The binder covered a surface made of a helical stretch, bearing a leucine, a tyrosine and two arginines, and a following loop that offered a tryptophan, an isoleucine and accessible backbone. This surface belonged to a bacterial BON domain-containing protein, and the binder was a nanobody.

Target sequence: MKSDSEIKFHVEQALQSDRRFDAADISVAVQRGVVTLSGFARSQLERYQAEGAARRIWGVIGLVNEIKMGPASDGERAAPEPIRAAAPGLHRR

Starting nanobody: QVQLVETGGGLVQAGGSLRLSCVASGGNYVIEGMGWFRQAPGKERDFVAGIEIESGSTYYQDSVKGRFTISRDNAKNTVYLQMNSLKPEDTAVYYCKALQYPVDFPDYPTDVWGRGTLVTVSS

Modelled complex:
């Protein structure tokens, strides 16, 4: 198994590369393979999409979603470009 | 949500082989991936191998590469873990995990776990 730090890195890369939401206000913590997501999302859909992206990382054994609904008007922000050498999880589009 | 049932565990001598099976059943869900995790006594559950169901792409923990092979059946509802050259440190409960989503809600993937099957490798 990858270390908690490696899982954290791969989860962060997956969140940053996902074009469906902006990961700028989402924080990732990992302990014993359990990922905790915290921070803010602009919609309930984005909150769940972030959860799904994290669950696709191999090595994740559980997930705690503590993301809250954030301010509605932070402007439009493009998702980060996809990152090559993706995490050892399920393949993402 | 799908239901996962593992079989194939047992007692085997070091250097031996076992083949684990995990059968997924249930409707109204799509399975994106399936994989194997293991938990030895006093240790945390650890990733072993995974497979993307549609593409067939496989992933392995470094410690099992070359010894273990994950595969899927033609119907894509069963995955196998072929475990060769077994060592005492491979002794653990092996759990099947599936990442699935409801057909109508593809943005809501969830994990499903099996009950596990015990593999004991004696010296």
């Amino acid at each position: 198994m990858k270390s908690d730090s490696e899982i954290k890195f791969h989860v962060e890369q997956a969140l940053q590369s996902d074009r469906r939401f902006d990961a700028a206000d989402i924080s990732v913590a990992v302990q014993r393979g359990v990922v905790t997501l915290s921070g803010f999302a602009r919609s309930q859909l984005e909150r769940y999409q972030a959860e799904g992206a994290a669950r696709r990382i191999w090595g994740v054994i559980g997930l705690v979603n503590e993301i809250k609904m954030g301010p509605a008007s932070d402007g439009e922000r493009a998702a980060p470009e996809p990152i090559r050498a993706a995490a050892p999880g399920l393949h993402r589009r | 949500q799908v239901q996962l049932v593992e079989t194939g565990g047992g007692l085997v001598q070091a250097g031996g082989s076992l083949r684990l099976s995990c059968v997924a059943s249930g409707g109204n869900y799509v399975i994106e991936g399936m994989g194997w995790f293991r938990q030895a006594p006093g240790k945390e559950r650890d990733f072993v191998a995974g497979i993307e169901i549609e593409s067939g792409s496989t992933y392995y923990q470094d410690s099992v590469k070359g010894r273990f092979t994950i595969s899927r059946d033609n119907a894509k509802n069963t995955v196998y873990l072929q475990m060769n050259s077994l060592k005492p440190e491979d002794t653990a409960v092996y759990y099947c995990k599936a990442l699935q989503y409801p057909v109508d809600f593809p943005d809501y993937p969830t994990d499903v776990w099996g009950r596990g099957t015990l593999v004991t490798v004696s010296s």

All structures and binding effects described here came from computational prediction, and none from experiment. Residues are numbered sequentially along each chain, not by an antibody scheme, and every change was made in the binder.

The starting design was the first reference, the best design so far on which each candidate was built and against which it was judged. Its CDR3 lay along the target helix, while its Glu32 and Asp111 formed salt bridges with target Arg56 and Arg55, respectively. Binder Phe37, Phe47, Tyr59 and Trp113 covered the target loop from Trp58 to Ile61.

## Candidate 1

Combining p.Glu52Asp in CDR2 with p.Lys97Tyr in CDR3 was predicted to destabilize the complex greatly. Glu52 had lacked a steady contact, whereas Lys97 had hydrogen-bonded to the backbone of target Val60. A rigid ring may have been unable to reproduce that bond, but no reliable pose emerged.

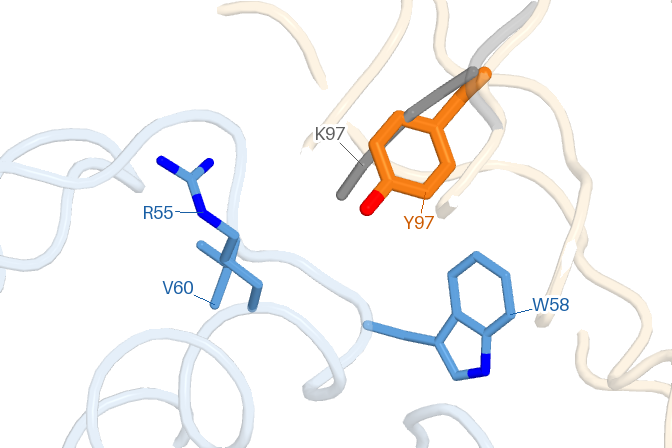
The p.Lys97Tyr change is overlaid on the reference pose, with the old side chain gray, the new one orange, and target Arg55, Trp58 and Val60 blue. Dashes in these pictures mark polar contacts in a single prediction; the discussion ignores those that don't recur across predictions.

## Candidate 2

With p.Leu99Lys and p.Asp107Asn in CDR3, predicted binding was much weaker. Leu99 had rested against target Arg55 and Arg56, and Asp107 against target Leu45. The candidate could not be placed with confidence, though repulsion between the new lysine and the arginines was a plausible cause.

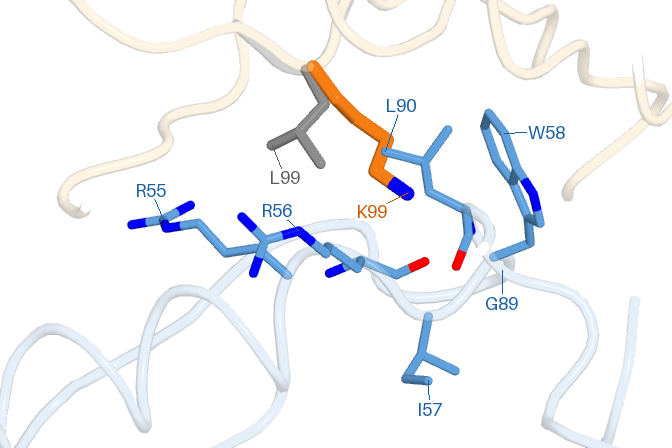
The p.Leu99Lys change is laid onto the reference pose beside target Arg55 and Arg56.

## Candidate 3

The pairing of p.Val30Ile in CDR1 and p.Thr110Asp in CDR3 left predicted binding about the same and was not kept. Neither residue at position 30 engaged the target steadily. In a shifted pose, Asp110 formed a salt bridge with target Arg55, which threonine had only grazed. The cost of stripping water from the charges may have offset their attraction.

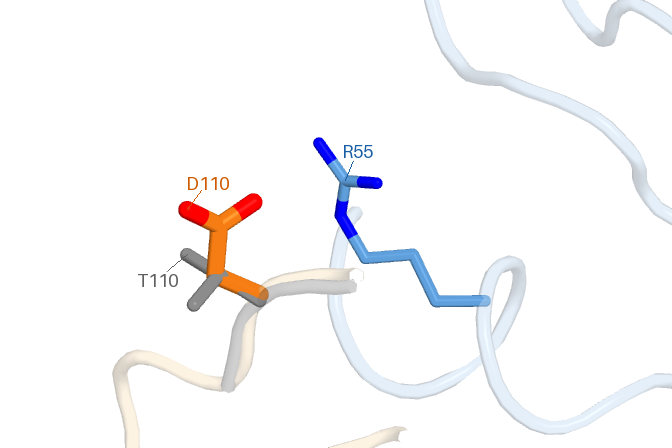
The p.Thr110Asp change is shown with target Arg55.

## Candidate 4

Together, p.Gly35Thr in CDR1 and p.Tyr108Gln in CDR3 were expected to hurt severely. Gly35 had lightly touched target Trp58, and Tyr108 had packed against target Tyr48. Without a dependable new pose, crowding at the glycine site and loss of ring packing both remained possible explanations.

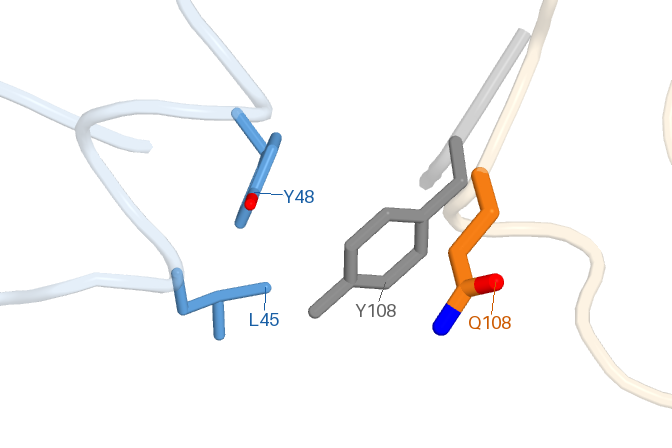
The p.Tyr108Gln change is superimposed on the reference pose near target Leu45 and Tyr48.

## Candidate 5

The candidate carrying p.Gly35Ile and the CDR2 change p.Tyr59Asn was far inferior by the score. Both original residues had bordered target Trp58, with Tyr59 providing the firmer contact. The new arrangement was uncertain, but adding branched bulk while removing an aromatic face could have spoiled the tryptophan's fit.

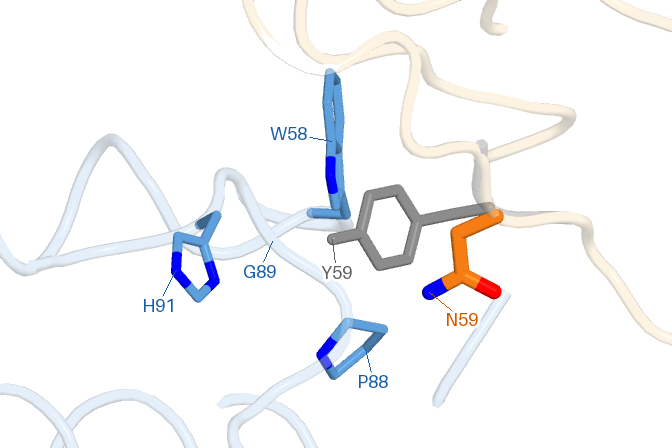
The p.Tyr59Asn change is overlaid on the reference pose near target Trp58 and Pro88.

## Candidate 6

Introducing p.Gly33Pro in CDR1 with p.Thr110Ser made little difference to predicted binding, so the reference stood. The pose moved, and Pro33 met target Trp58 where glycine had made no steady contact. Ser110 brushed target Arg55 as threonine had. Binder Glu32 lost its salt bridge to target Arg56, perhaps cancelling the new packing.

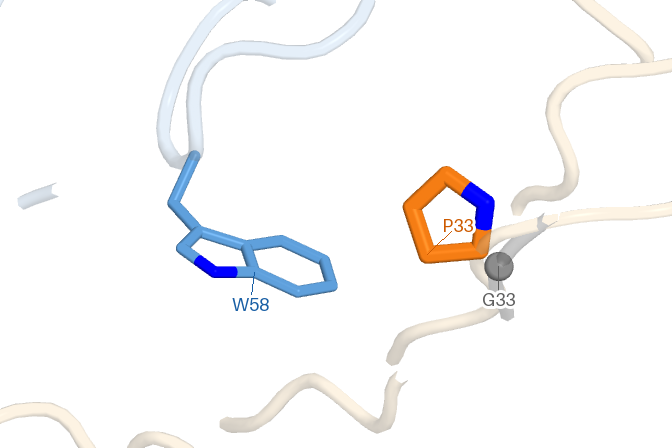
The p.Gly33Pro change appears beside target Trp58, with the old binder laid onto the new pose.

## Candidate 7

The changes p.Met34Phe in CDR1 and p.Gly50Arg in CDR2 were predicted to diminish binding. Met34 and Gly50 had each made marginal contact with target Trp58. Larger side chains may not have fitted there, although the modelled complex was too uncertain to show this.

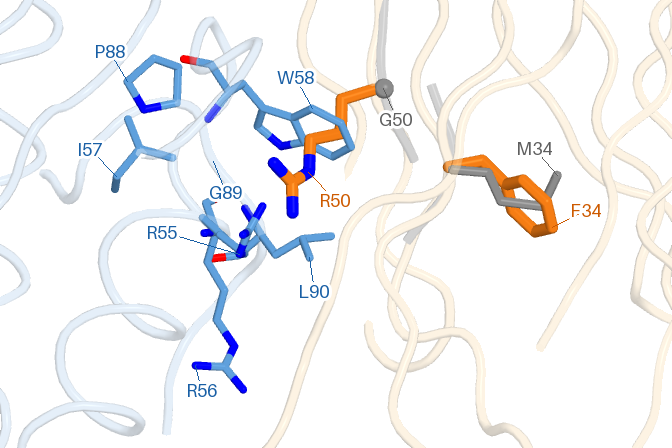
Both p.Gly50Arg and p.Met34Phe are overlaid on the reference pose near target Arg55, Arg56 and Trp58.

## Candidate 8

Predicted binding was far weaker after p.Glu52Thr and p.Lys97Trp. No trustworthy pose resulted. As in candidate 1, an aromatic residue had replaced the lysine bonded to the backbone of target Val60, suggesting a need for a slender, flexible donor. Both candidates, however, also altered Glu52.

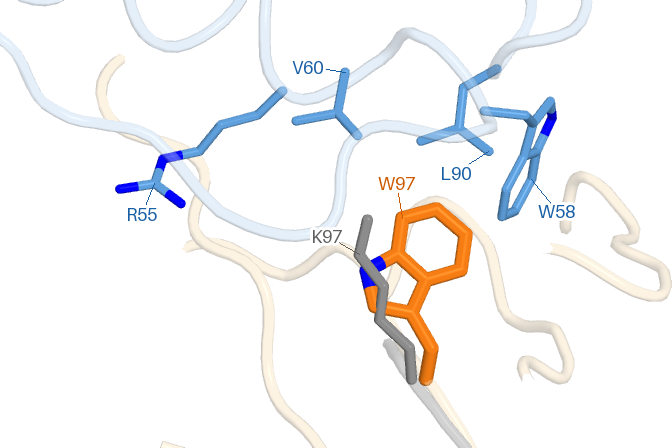
The p.Lys97Trp change is laid onto the reference pose near target Trp58 and Val60.

## Candidate 9

Coupling p.Glu52Asp with the CDR3 change p.Val103Arg was expected to hurt. Neither original residue had touched the target consistently, and the candidate's placement was unresolved, so contacts did not explain the result.

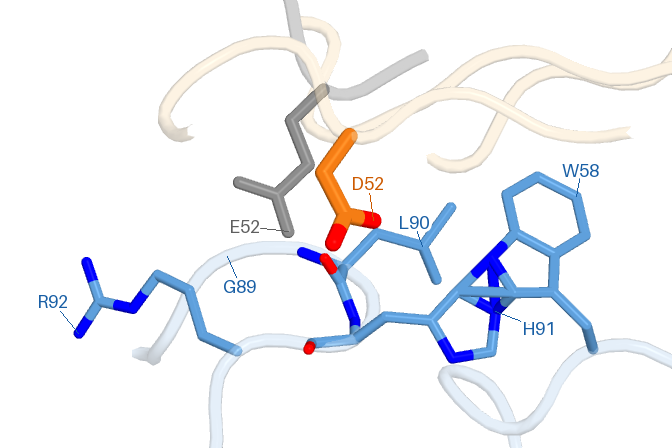
The p.Glu52Asp change is shown with target Trp58, His91 and Arg92.

## Candidate 10

When p.Glu52Asp came with p.Tyr59Leu, the design was inferior by the score. The binder shifted, with Asp52 still unengaged and Leu59 taking over the contact with target Trp58. Leucine may have matched the flat indole less well than tyrosine, but a cost from Asp52 could not be excluded.

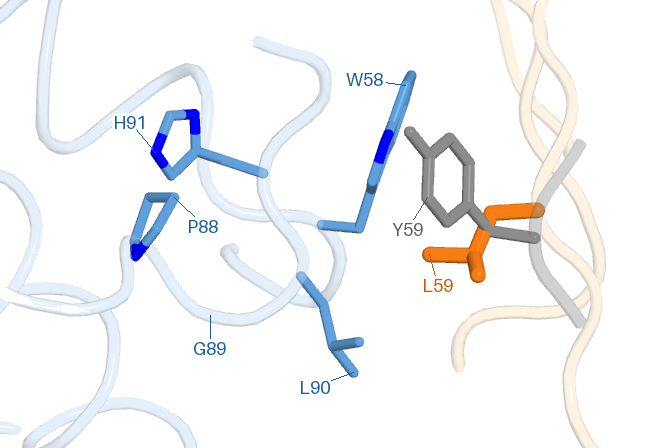
The p.Tyr59Leu change is drawn with target Trp58, Pro88 and His91.

## Candidate 11

Two CDR3 changes, p.Pro102Asp and p.Tyr108Pro, were predicted to stabilize the complex, and this candidate became the reference. Position 102 still lacked a steady contact. In an adjusted pose, Pro108 kept the tyrosine's packing against target Tyr48 and also reached target Glu51. Its compact, constrained ring may have seated the loop better on the helix, although neither change was tested alone.

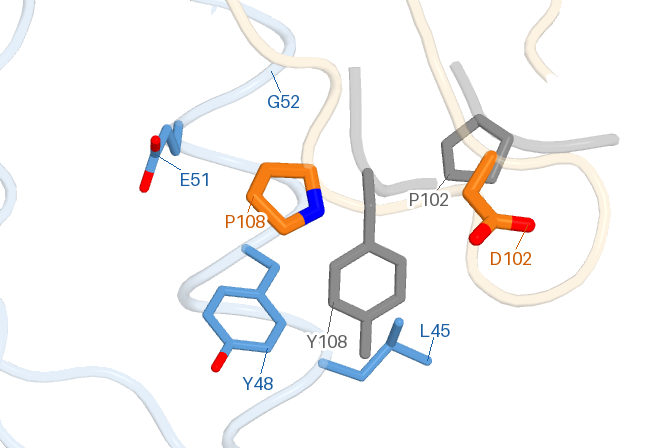
Both p.Tyr108Pro and p.Pro102Asp are shown with target Tyr48 and Glu51.

## Candidate 12

In CDR2, p.Glu52Gln and p.Tyr59Lys were predicted to diminish binding sharply. After a shift in pose, both new residues lay against target Trp58, which Glu52 had only skimmed, and binder Glu32 gained packing with target Arg56. These flexible side chains perhaps made a poor substitute for the tyrosine ring, despite the added contacts.

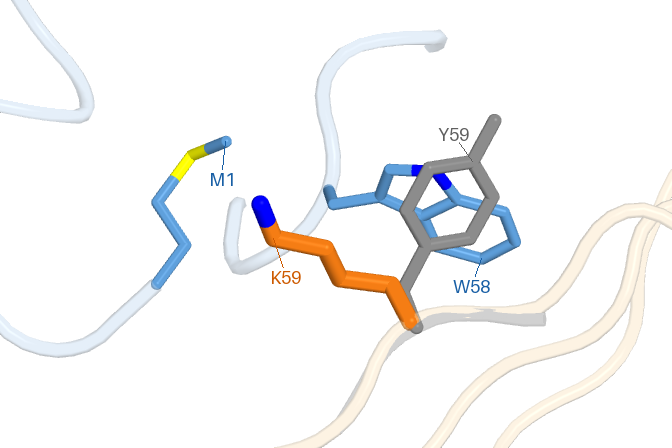
The p.Tyr59Lys change appears with target Met1 and Trp58, the old binder overlaid on the new pose.

## Candidate 13

The combination of p.Glu32Leu in CDR1 and p.Pro108Arg gave much weaker predicted binding. Leucine could not preserve the salt bridge to target Arg56, and arginine replaced the proline that had contacted target Tyr48 and Glu51. No credible pose was found, but losing an acid and adding a base may have been unfavorable against an arginine-bearing helix.

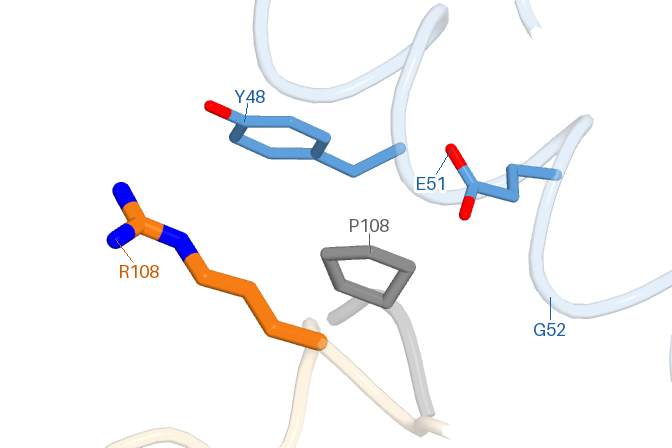
The p.Pro108Arg change is shown with target Tyr48, Glu51 and Gly52.

## Candidate 14

Replacing adjacent CDR3 prolines through p.Pro108Asn and p.Pro109Tyr was predicted to destabilize the complex markedly. Pro108 had met target Tyr48 and Glu51, while Pro109 had covered target Gly52 and made a backbone hydrogen bond with target Arg55. The new geometry was doubtful; a looser loop or an oversized ring at position 109 could have been responsible.

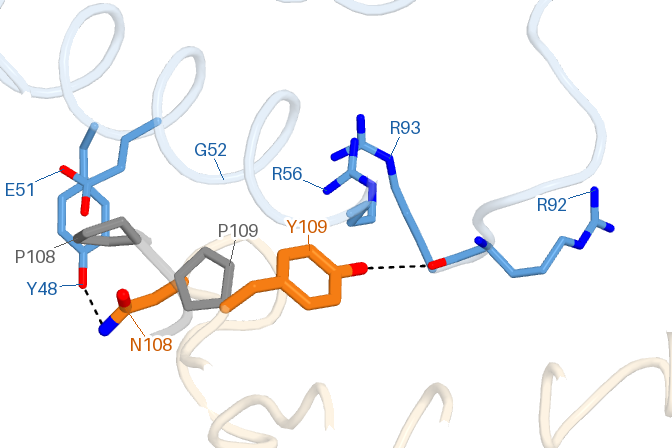
Both p.Pro109Tyr and p.Pro108Asn are drawn with target Tyr48, Gly52 and Arg56.

## Candidate 15

Adding aromatic rings through p.Gly50Phe and p.Thr110Trp was expected to hurt greatly. Gly50 had scarcely contacted target Trp58, and Thr110 had just reached target Arg55. The binder found no convincing position, suggesting that such light contacts did not necessarily mean room for large side chains.

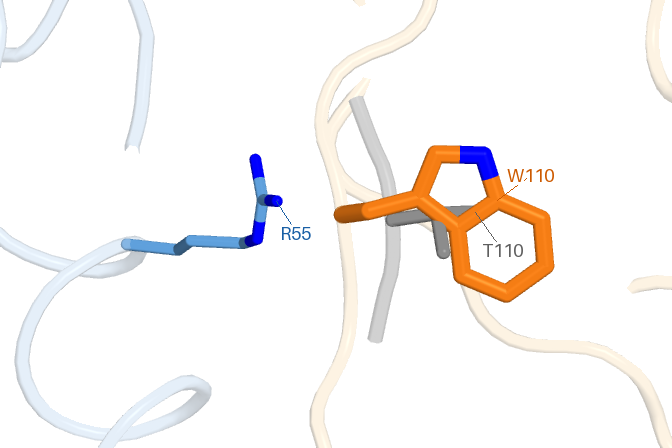
The p.Thr110Trp change is superimposed on the reference pose beside target Arg55.

## Candidate 16

With p.Glu32Gln and p.Pro109Gln, the candidate was far inferior by the score. Neutral Gln32 merely grazed target Arg56 in place of the salt bridge. Gln109 only brushed the helix, without the former packing on target Gly52 or backbone bond to target Arg55, and binder Pro108 lost contact with target Glu51. Charge pairing and close fit both appeared to suffer.

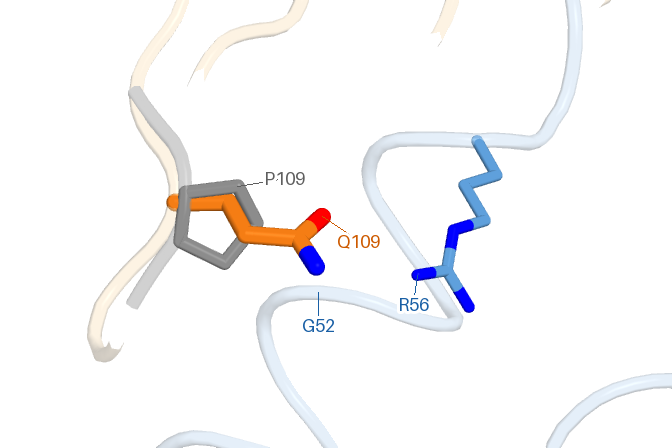
The p.Pro109Gln change appears with target Gly52 and Arg56, the old binder laid onto the new pose.

## Candidate 17

The pairing of p.Pro108Arg and p.Pro109Leu was predicted to boost binding and was carried forward as the reference. Arg108 packed against target Tyr48 and hydrogen-bonded to it, giving up the proline's contact with target Glu51. Leu109 retained the packing on target Gly52 and the backbone bond to target Arg55, while extending to target Arg56. The pose shifted, and binder Phe47 lost contact with target Gly59.

Leucine plausibly filled the space over the helix glycine, which has no side chain. Since Arg108 had also appeared in candidate 13, the opposite outcomes reflected its partner changes: here Glu32 was retained and Leu109 added.

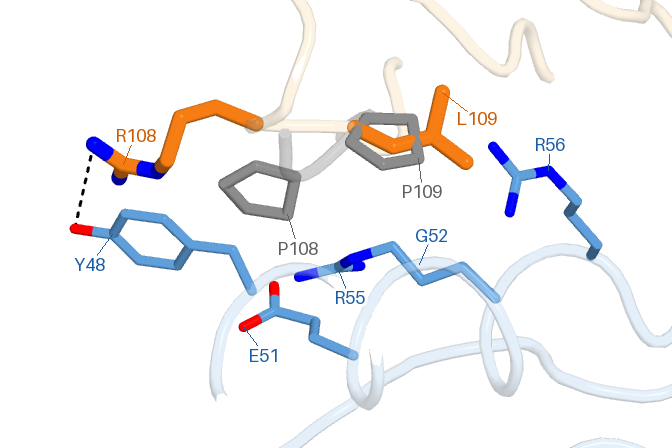
Both p.Pro109Leu and p.Pro108Arg are shown with target Tyr48, Gly52, Arg55 and Arg56.

## Candidate 18

Predicted binding became far weaker with p.Phe105Asp and p.Arg108Tyr in CDR3. Tyr108 kept the packing against target Tyr48 but lost the hydrogen bond, while binder Gln61 gained one to the backbone of target Met1. The lost bond may have mattered, as might an effect on loop shape from position 105, which had no steady contact before or after.

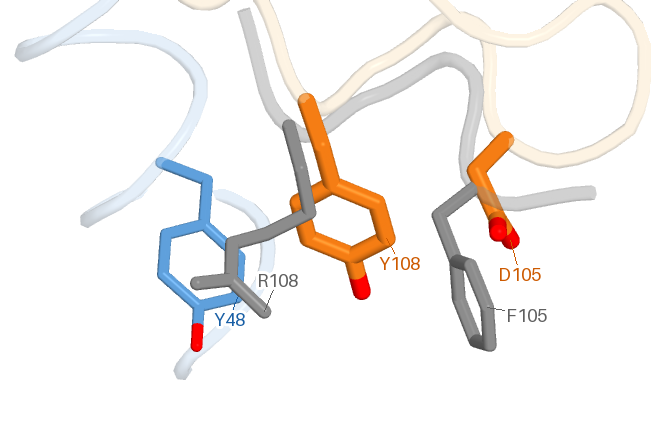
Both p.Arg108Tyr and p.Phe105Asp are drawn with target Tyr48.

## Candidate 19

Together, p.Gly35Lys and p.Tyr59Ile were predicted to destabilize the complex substantially. In an altered pose, Lys35 packed against target Trp58, which glycine had hardly reached, and hydrogen-bonded to the backbone of target Arg55 and Ile57. Ile59 maintained contact with target Trp58, and binder Lys97 gained a bond to the backbone of target Ile61. The contacts alone did not explain the outcome, though burying a charge or losing the tyrosine ring may have outweighed them.

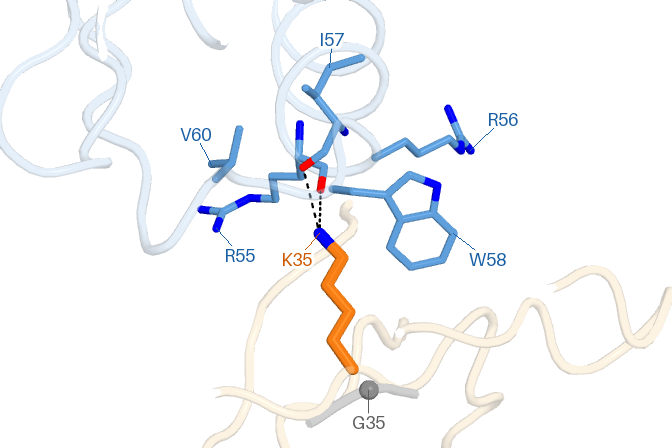
The p.Gly35Lys change appears with target Arg55, Ile57 and Trp58, the old binder overlaid on the new pose.

## The resulting design

Candidate 17 was the best overall, differing from the start by p.Pro102Asp, p.Tyr108Arg and p.Pro109Leu. Its predicted binding was far stronger than that of the starting nanobody, although its interface was modelled with only moderate confidence.

Final sequence: QVQLVETGGGLVQAGGSLRLSCVASGGNYVIEGMGWFRQAPGKERDFVAGIEIESGSTYYQDSVKGRFTISRDNAKNTVYLQMNSLKPEDTAVYYCKALQYDVDFPDRLTDVWGRGTLVTVSS

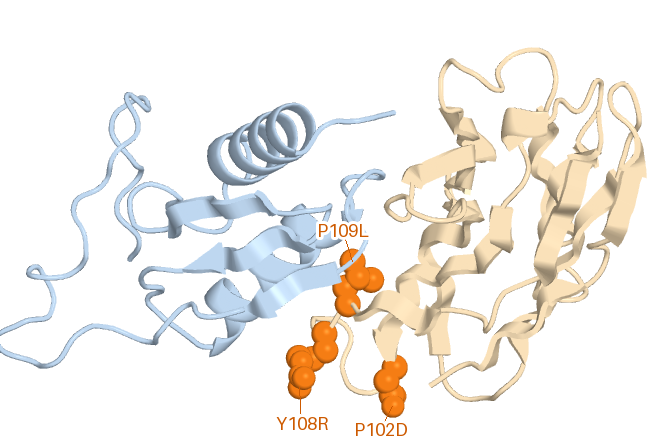
The whole final complex is shown with the target pale blue, the binder pale orange and the side chains that differ from the start as orange spheres.

Because changes came in pairs, preferences at single positions remained inferences. Along the helix, the predictions favored a binder residue able both to pack and to hydrogen-bond with target Tyr48, as Arg108 did, beside an aliphatic Leu109 over target Gly52. They also favored keeping acidic Glu32 opposite target Arg56 and nonpolar Leu99 against target Arg55 and Arg56. At the target loop, they favored aromatic Tyr59 and small Gly35 and Gly50 around target Trp58, with flexible Lys97 donating a hydrogen bond to the backbone of target Val60. Binder Asp111 and the framework contacts, including Phe37, Phe47 and Trp113, also carried the interface but were never varied.

The predictions disfavored candidates with bulk at binder positions 35 or 50, aromatic rings at 97, a positive charge at 99, or loss of the acid at 32 or the ring at 59. Every candidate that replaced binder Glu52 also fell behind, for no clear structural reason. Extra contacts alone were insufficient, and the favored route was to refine the fit of CDR3 against the helix while preserving the surroundings of target Trp58.